# A strand, a helix and a loop against a DUF3240 family protein

## The surface under study

The surface covered by the binder has three parts: a β-strand whose backbone is free to pair with a partner, the nonpolar face of the sheet and helix beside it, and a carboxy-terminal loop rich in arginine. It belongs to a DUF3240 family protein from a Pseudomonadota bacterium. The binder is a 69-residue miniprotein.

Target sequence: MTNPETSGPLVALNLAFPAAIEEELIDFCHEHNQLIAGFTILVAEGFGDGAKLHSAAEVVLGRAKRRLLTAVLPIANVDSVLTALRDALPSPEIVYWTTSVERFGRLR

Starting binder sequence: SRSVTFRFPLAIPDRNGRLYEFRVTVRYYHNRDDDDEDEEEIYREGRRSAVSMVASLARFLRRVLRALS

A model of the two together, with the target as the first chain:
């Protein structure tokens, strides 16, 4: 079953989630390390005119204080991850989407 | 599991040239239990991921700030 060269086509799974559940989401990812080899969480904080910063934050993160997680994984794993996530963290405030990954690899 | 943290200052101009500054914190989590423990490889993998996310964010913020100008 395991192919040492590739496990099939990849996607980026993106989650926008409330800051309040970040620790639980990190724990979830650690508990499912067979499906999620690595992930990245991004937080953006701005300076200056609060009105413009507020508007940019609303477009990117919504009205709640949300953070962005992204993980590159095989398409075949996405449904399993989402099912497990739904069971472990049934929060309607989590928004997900996938984006195409045309090429992924280590640069030599 | 291991994680590495990267911080990026961004200065994004609106269409009048006013700069808006952001601090972007990105944390990459290496989540495998494999024996590939080369810390330099983990750091490079995390940096590549972080730079990609920040570049995408910067392009998006530039578009938003120009629209709000």
């Amino acid at each position: 079953m395991t192919n040492p060269e590739t496990s099939g086509p990849l996607v980026a799974l993106n989650l926008a989630f409330p800051a309040a559940i970040e620790e639980e989401l990190i724990d979830f990812c650690h508990e499912h390390n067979q499906l999620i080899a690595g992930f990245t969480i991004l937080v953006a904080e701005g300076f200056g005119d609060g009105a413009k910063l507020h508007s940019a934050a609303e477009v990117v993160l919504g009205r709640a204080k949300r953070r962005l997680l992204t993980a590159v994984l095989p398409i075949a794993n996405v449904d399993s991850v989402l099912t497990a996530l739904r069971d472990a963290l049934p929060s309607p405030e989590i928004v997900y989407w996938t984006t195409s990954v045309e090429r992924f690899g280590r640069l030599r | 599991s291991r994680s590495v943290t990267f911080r990026f200052p961004l200065a994004i101009p609106d269409r009048n040239g006013r700069l808006y500054e952001f601090r972007v914190t990105v944390r990459y989590y290496h989540n495998r239990d494999d024996d590939d423990e080369d810390e330099e490889e983990i750091y490079r993998e995390g940096r590549r991921s972080a730079v990609s996310m920040v570049a995408s964010l910067a392009r998006f913020l530039r578009r938003v700030l120009r629209a709000l100008s």

The structures are predicted rather than solved, and each effect on binding is likewise computed, from how a structure prediction model scores the interface, not measured.

In the starting design, the binder's second strand runs along target residues 39 to 47. The backbones of binder Glu21, Arg23, Thr25, Arg27 and Tyr29 hydrogen-bond with those of target Phe47, Glu45, Val43, Ile41 and Phe39. Past the strand, binder Asn31 sits in a loop near target Cys29, His30 and Ala37. The binder's helix lays Met53, Leu57 and Phe60 over target Leu42, Leu68 and Val60, while binder Asp14 and Glu45 form salt bridges with target Lys52 and Arg106.

## The pairing strand and the loop beyond it

The first variant carries three mutations: phenylalanine 22 to tryptophan and tyrosine 28 to histidine, both in strand 2, and glutamate 37 to phenylalanine in the following loop. It is more likely to bind, by the model, and becomes the template. Phe22 already covers target Glu45, Gly46 and Leu53; Trp22 keeps these contacts and adds Ala56. His28 hydrogen-bonds to target Thr40, where Tyr28 makes only slight contact, and residue 37 has no steady partner either way. The larger aromatic surface of tryptophan probably helps, but the three mutations are not separated.

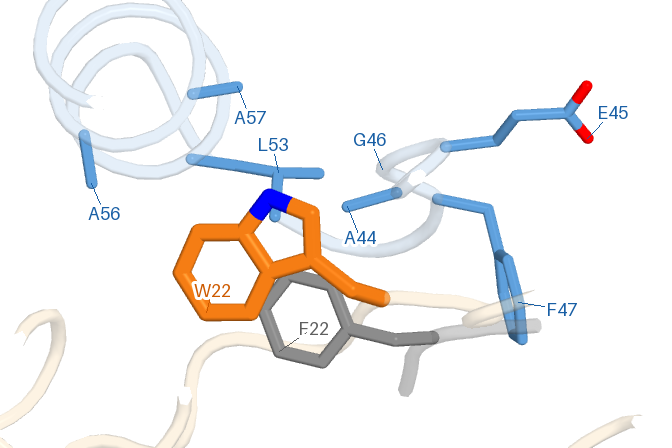
Close-up of phenylalanine 22 to tryptophan, with the old side chain in gray, the new one in orange and target residues, including Glu45, Gly46, Leu53 and Ala56, in blue. In every panel, a dashed line is a polar contact in that particular model; some don't hold up in repeat predictions, and the text doesn't count them.

The next variant has a single mutation, glutamate 21 to arginine, near the start of strand 2. It underperforms the template in silico, and the template stays. Residue 21 keeps its backbone pairing with target Phe47. The changes lie elsewhere: binder Asp14 loses its salt bridge with target Lys52, and binder Glu41 loses its salt bridge with target Arg106. The loss of this second charge pair may contribute.

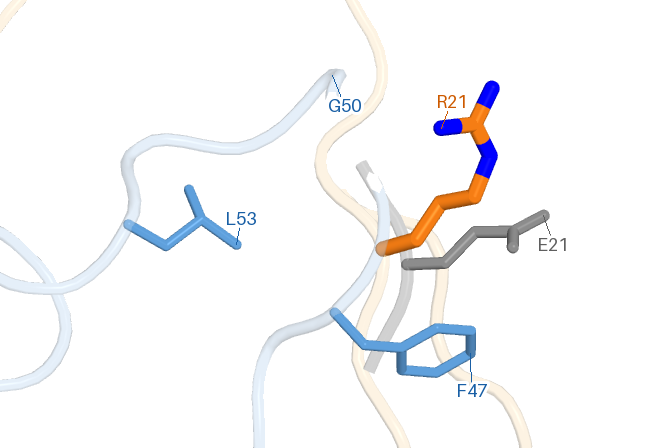
Close-up of glutamate 21 to arginine, with target Phe47, Gly50 and Leu53.

Three mutations come together in the following variant: glutamate 21 to isoleucine, histidine 28 back to tyrosine, and asparagine 31 to phenylalanine. The predicted effect is strongly negative, and the template is kept. In the template, the side chain of Asn31 hydrogen-bonds to target His30 and to the backbones of target Cys29 and Ile36, while its own backbone pairs with Ala37. The model finds no dependable placement for the variant, so there are no new contacts to compare and no way to apportion the loss.

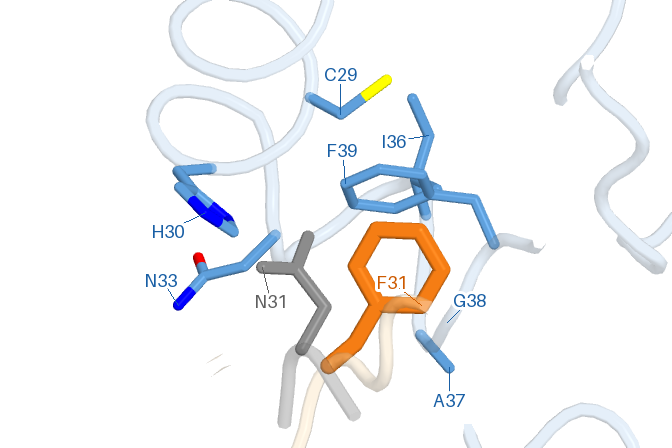
Close-up of asparagine 31 to phenylalanine, with the variant laid onto the earlier design's pose, near target Cys29, His30, Ile36 and Phe39.

Glutamate 21 to arginine then returns, paired with asparagine 31 to leucine. Predicted affinity is lower than the template's, which remains in place. Leu31 gives up the side-chain hydrogen bonds of Asn31 but touches more of the target: Cys29, His30, Asn33, Ile36, Ala37, Gly38 and Phe39. Its backbone bond with Ala37 survives, as does that of Arg21 with Phe47. These local contacts do not explain the drop, although arginine 21 alone is also unfavorable on this template.

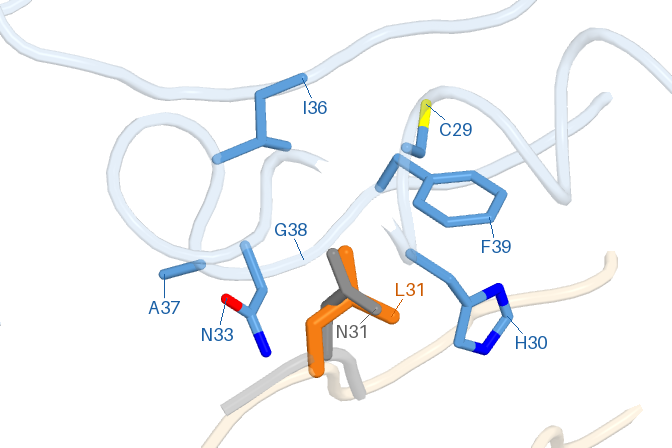
Close-up of asparagine 31 to leucine, with target Cys29, His30, Ile36, Ala37 and Phe39.

## From the strand ends to the helix

This variant joins aspartate 14 to asparagine in strand 1, arginine 18 to threonine in strand 2, and valine 64 to alanine in the helix. It is far less likely to bind, by the model, and is not carried forward. In the template, Asp14 forms a salt bridge with target Lys52, Arg18 lies close to target Asp49, and Val64 covers target Ala56 and Val59. The variant has no reliably predicted pose, so its contacts cannot say which replacement matters.

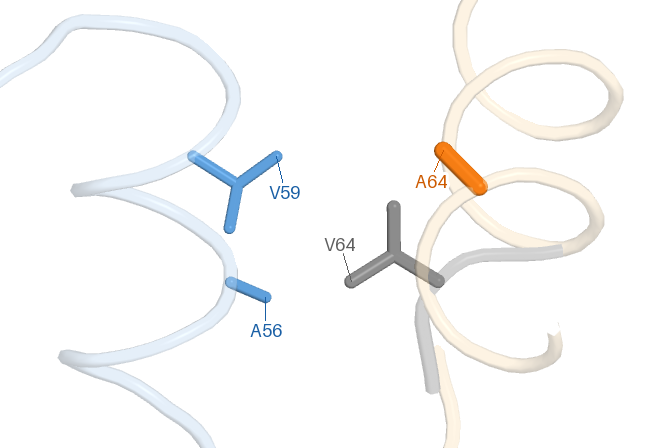
Close-up of valine 64 to alanine, with the variant laid onto the earlier design's pose, near target Ala56 and Val59.

Tyrosine 20 to histidine, in strand 2, is now combined with asparagine 31 to leucine. The pair outperforms the template in silico and replaces it. His20 stays on target Leu53 but exchanges Lys52 for Gly50. Leu31 again trades the hydrogen bonds of asparagine for broad contact with Cys29, Ile36, Phe39 and their neighbors, keeping the backbone bond to Ala37. A nonpolar side chain plausibly suits this largely nonpolar patch, though the histidine may share the credit.

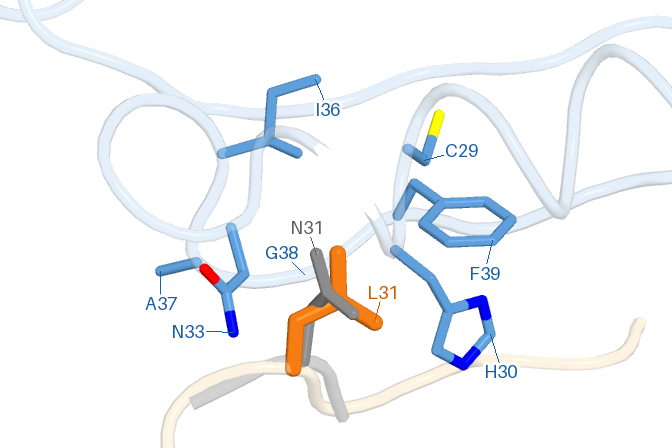
Close-up of asparagine 31 to leucine, with target Cys29, His30, Ile36, Ala37 and Phe39.

Serine 49 to methionine, in the helix, is tested alone. The predicted effect is positive, and the variant becomes the template. Ser49 hydrogen-bonds to target Thr40 and touches little else; Met49 covers Thr40, Thr70 and Val72. Binder Asp36 also gains a salt bridge with target Arg106. Since nothing else is mutated, the predicted gain belongs to this substitution, most likely because a longer nonpolar side chain covers more of the sheet.

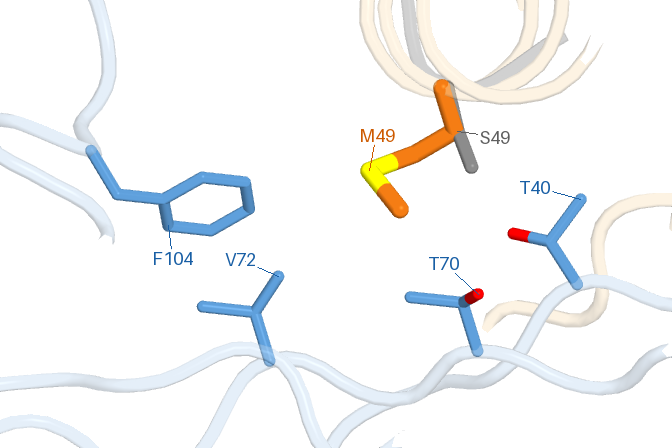
Close-up of serine 49 to methionine, with target Thr40, Thr70, Val72 and Phe104.

## The strand edge and the middle of the helix

On this template, glutamate 21 to arginine is tried again by itself. The model now sees essentially no difference, and the template is unchanged. Both side chains lie against target Phe47, and both residues keep the backbone pairing with it. That shared pairing probably accounts for the tolerance. The earlier loss from the same mutation shows that its predicted effect depends on the surrounding design.

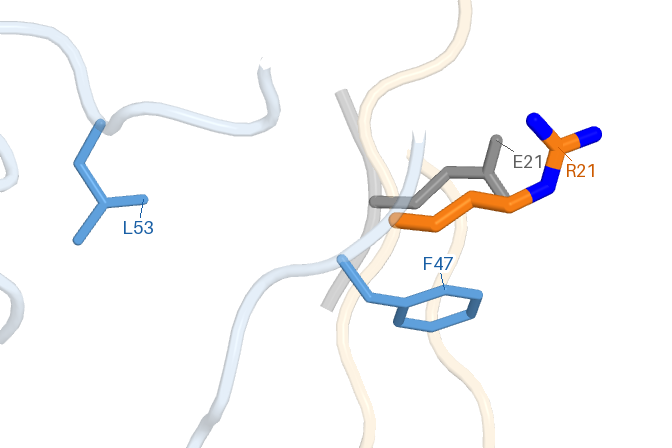
Close-up of glutamate 21 to arginine, with target Phe47 and Leu53.

Arginine 27 to tyrosine in strand 2 is joined by methionine 53 to glutamine in the helix. The variant is much less likely to bind, by the model, so the template stands. Tyr27 keeps its backbone pairing with target Ile41 and adds contact with Val43. Met53 covers target Thr40, Leu42, Leu68 and Thr70, whereas Gln53 hydrogen-bonds to both threonines and to the backbone of Leu68. Even with those bonds, a polar amide may suit this partly nonpolar site poorly; the share due to Tyr27 is unknown.

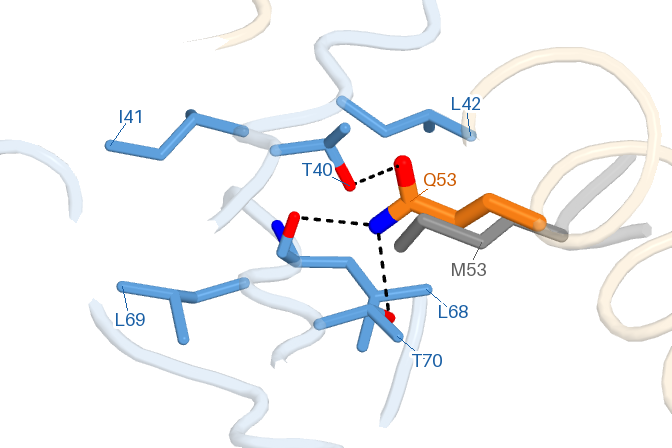
Close-up of methionine 53 to glutamine, with target Thr40, Leu42, Leu68 and Thr70.

Arginine 32 to lysine, in the loop, accompanies glutamate 41 to isoleucine at the start of the helix. Together they bring a predicted loss, and the template is retained. Arg32 forms a salt bridge with target Glu5; Lys32 does not, though it stays against Ala37 and gains a backbone bond there. Glu41 forms a salt bridge with target Arg106, which Ile41 hardly meets. The loss of these charge pairs is a reasonable explanation, with no way to rank the two.

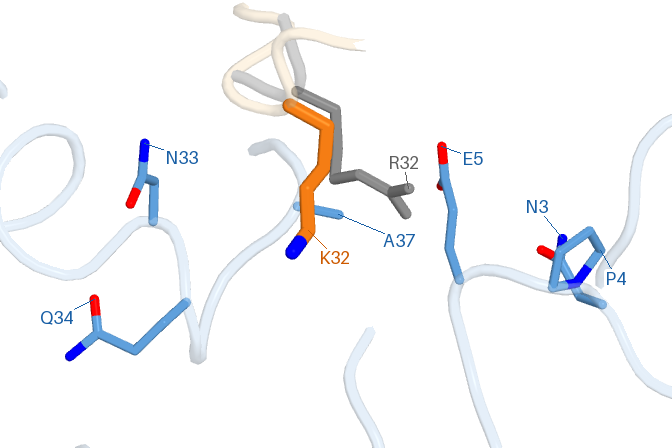
Close-up of arginine 32 to lysine, with target Pro4, Glu5, Asn33 and Ala37.

Methionine 53 to leucine is a single mutation at the middle of the helix. It underperforms in silico, and the template holds. Leu53 keeps only Thr40 out of the four target residues covered by Met53, losing Leu42, Leu68 and Thr70. Both side chains are nonpolar, so the shorter reach of leucine is the likely cause.

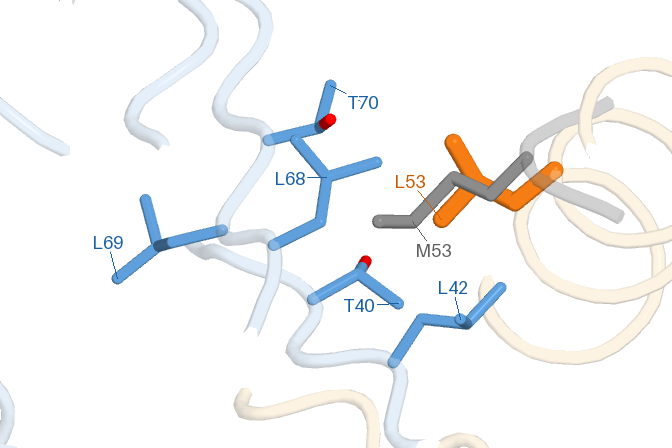
Close-up of methionine 53 to leucine, with target Thr40, Leu42, Leu68 and Thr70.

## Loop charges and the outer helix

Arginine 18 to isoleucine, aspartate 36 to glycine and leucine 61 to proline span strand, loop and helix. Predicted affinity is far lower, and nothing is carried forward. Arg18 loses its salt bridge with target Asp49, Asp36 loses those with Arg106 and Arg108, and the whole pose shifts, breaking the backbone pairing of binder Glu21 with target Phe47. Proline is a poor fit within a helix and may contribute to the shift, but the mutations are not tested apart.

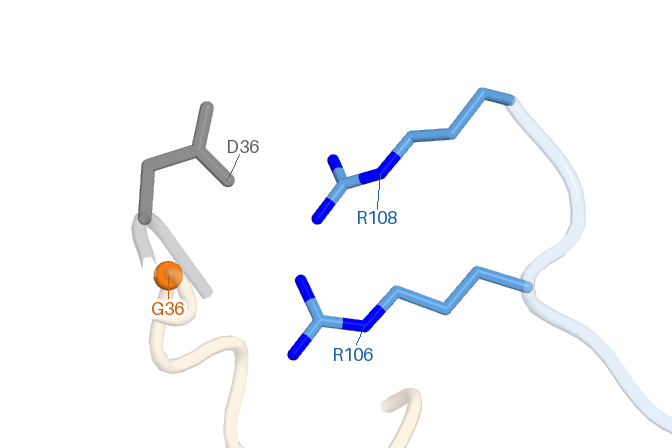
Close-up of aspartate 36 to glycine, with target Arg106 and Arg108.

Methionine 53 to glutamine reappears, now with phenylalanine 60 to leucine further along the helix. This variant is less likely to bind, by the model, and the template remains. Leu60 still covers target Val60, as Phe60 does. Gln53 again bonds to Thr40, Thr70 and the backbone of Leu68, but its packing shrinks to Leu42. The result fits the idea that a nonpolar side chain is preferred at 53, although Leu60 could also play a part.

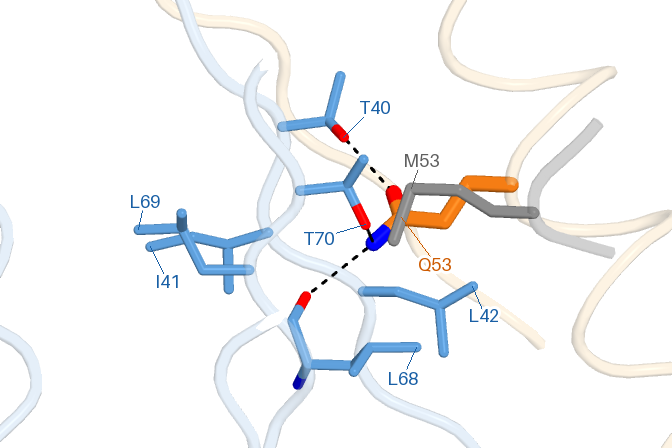
Close-up of methionine 53 to glutamine, with target Thr40, Leu42, Leu68 and Thr70.

The following variant unites histidine 20 to valine in strand 2, arginine 32 to phenylalanine in the loop, and valine 64 to methionine in the helix. It shows a large predicted loss, leaving the template as it is. Residues 20 and 64 make only slight contact in the template and gain little here. Phe32 rests on target Pro4 and Ala37 but gives up the salt bridge with Glu5. An uncharged ring cannot replace that charge pair, which may explain part of the loss.

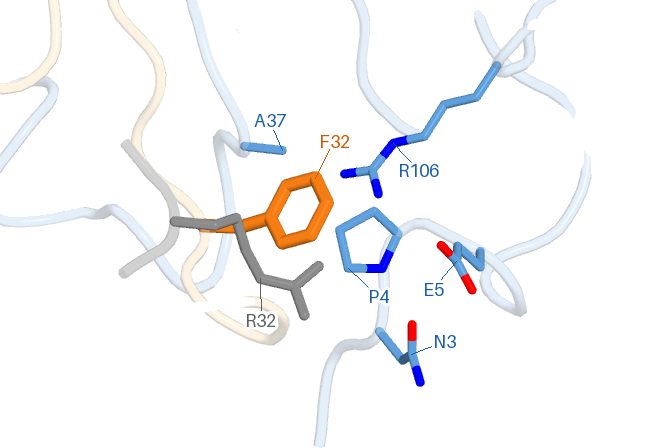
Close-up of arginine 32 to phenylalanine, with target Pro4, Glu5, Ala37 and Arg106.

## Along the strand and across to the helix

Glutamate 21 to serine is examined alone. By the model it is as likely to bind as the template, which stays. Ser21, like Glu21, pairs through its backbone with target Phe47 and touches its side chain. Binder Asp36 loses its salt bridge with target Arg106, yet the prediction hardly moves. The backbone pairing probably matters more here than the identity of the side chain.

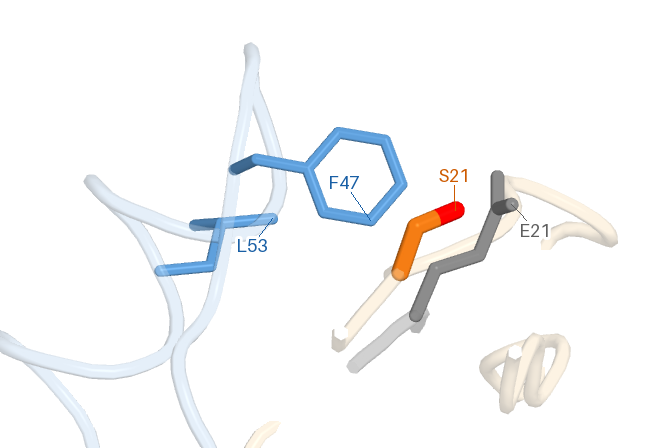
Close-up of glutamate 21 to serine, with target Phe47 and Leu53.

Histidine 28 to lysine, in the strand, is coupled with leucine 57 to tryptophan, in the helix. The predicted effect is strongly negative, and the template is not replaced. His28 hydrogen-bonds to target Thr40; Lys28 only grazes it. Leu57 lies on target Leu42 and Leu61, whereas Trp57 moves onto Leu68 and Thr70. The pose shifts, and binder Arg18 loses its salt bridge with Asp49. Tryptophan may simply be too large for the space leucine fills, though lysine could contribute too.

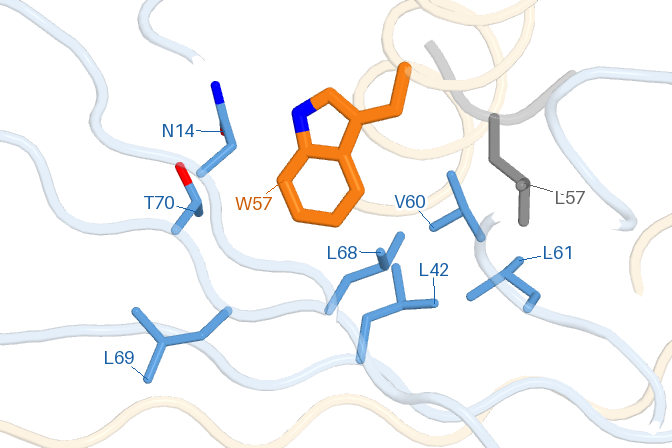
Close-up of leucine 57 to tryptophan, with target Leu42, Leu61, Leu68 and Thr70.

Valine 26 to isoleucine, in the strand, is paired with leucine 31 to phenylalanine, in the loop. The variant greatly underperforms in silico, and the template persists. Ile26 stays on target Leu42, just as Val26 does. Phe31 retains Cys29, His30, Asn33, Ala37 and Phe39 but loses Ile36 and Gly38. The bulkier ring may fit this patch less well than leucine, but the pair leaves the cause open.

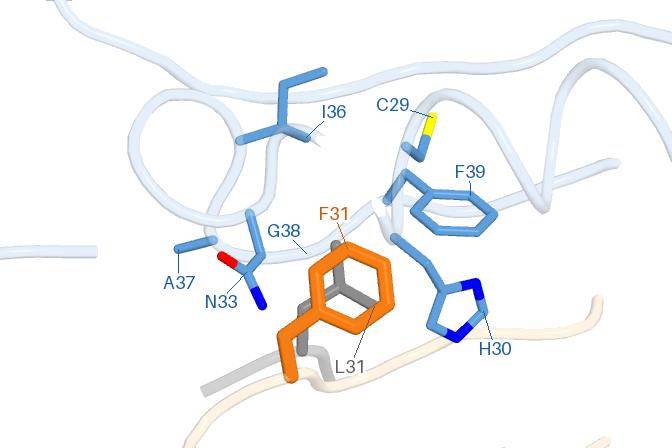
Close-up of leucine 31 to phenylalanine, with target Cys29, Ile36, Gly38 and Phe39.

Valine 26 to methionine comes with two helix mutations, glutamate 41 to aspartate and leucine 61 to isoleucine. The variant is far less likely to bind, by the model, and the template is kept. Met26 leaves target Leu42 for Thr40, and Ile61 gains contact with Ala56 and Val60. Asp41 loses the salt bridge that Glu41 forms with Arg106, perhaps because its side chain is shorter. The pose also shifts, so no single mutation can be blamed.

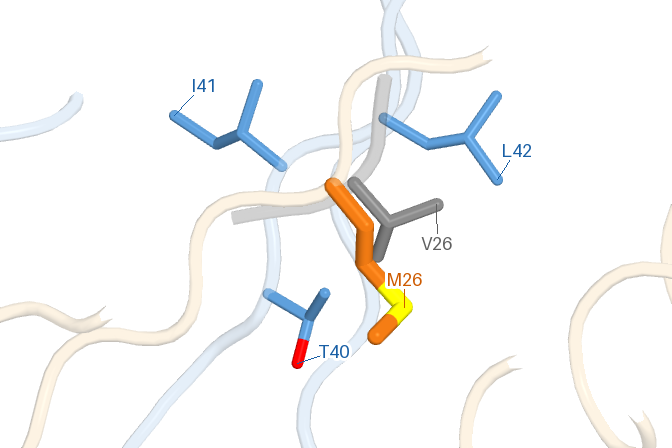
Close-up of valine 26 to methionine, with target Thr40, Ile41 and Leu42.

Arginine 23 to tyrosine and tyrosine 29 to asparagine both lie in strand 2. Predicted affinity falls a long way, and the template is unaltered. Tyr23 keeps the backbone pairing with target Glu45 and the packing on Phe47. Asn29 keeps its pairing and contact with Phe39 but loses Ile26. The smaller, polar asparagine probably covers this nonpolar site less well, though the part played by Tyr23 is unresolved.

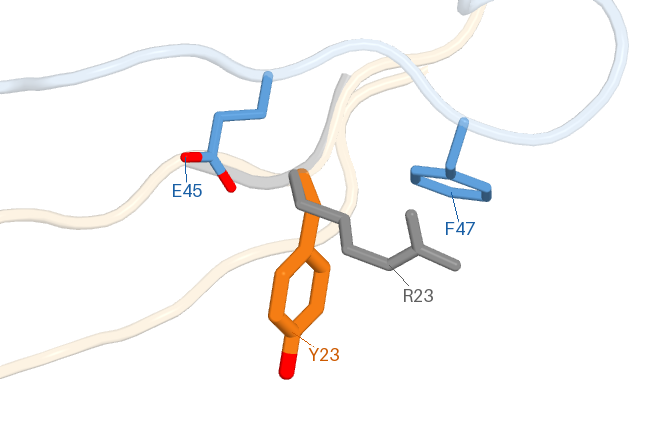
Close-up of arginine 23 to tyrosine, with target Glu45 and Phe47.

## The assembled interface

The best design overall is the template set by serine 49 to methionine. It differs from the start at six positions: His20, Trp22, His28, Leu31, Phe37 and Met49. Its predicted improvement over the start is large, and the model is confident of the interface. Whether it binds in reality is unknown.

Final binder sequence: SRSVTFRFPLAIPDRNGRLHEWRVTVRHYHLRDDDDFDEEEIYREGRRMAVSMVASLARFLRRVLRALS

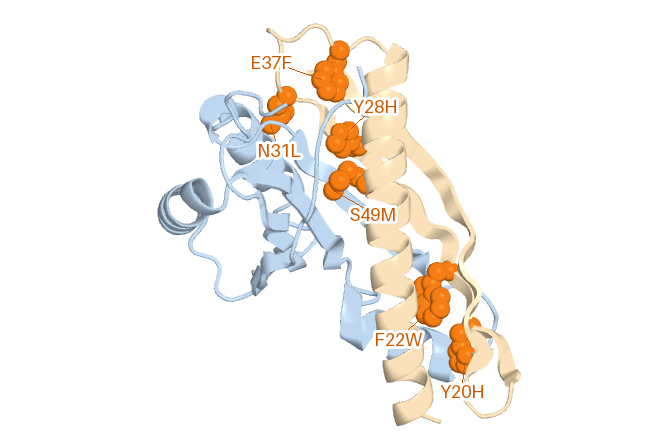
The whole final complex, with the target in pale blue, the binder in pale orange and the side chains that differ from the start as orange spheres.

## What this surface asks of a binder

The predictions favor a binder strand paired along target residues 39 to 47. At position 21 the backbone does most of the work: serine is neutral, and arginine is neutral or unfavorable depending on the template. Other strand positions seem less forgiving. Val26 and Tyr29 sit on nonpolar target residues, and every variant that changes them scores far worse, always alongside other mutations. Trp22 and His28 arrive in a favorable trio, so their separate value is unproven.

The helix calls for nonpolar side chains of the right length. Met49 has the clearest support, as a single mutation with a predicted gain. At 53, methionine is preferred over leucine in a direct test, and both variants with glutamine there also do worse. Leucine is the safer choice at 57, where tryptophan appears only in a much weaker pair.

In the loop, leucine at 31 suits the patch around target Cys29, Ile36 and Phe39, with the reservation that it succeeds beside His20 and not beside Arg21. Phenylalanine there features only in variants with large predicted losses.

Charge matters at the rim. The predictions favor keeping Arg18 opposite target Asp49, Arg32 opposite Glu5 and Glu41 opposite Arg106, though each is tested only in combination. Asp36 is less certain, since its bridge to Arg106 can vanish without a predicted cost. Best avoided are a polar side chain at 53, oversized rings at 31 and 57, proline within the helix, and the loss of several charge pairs at once.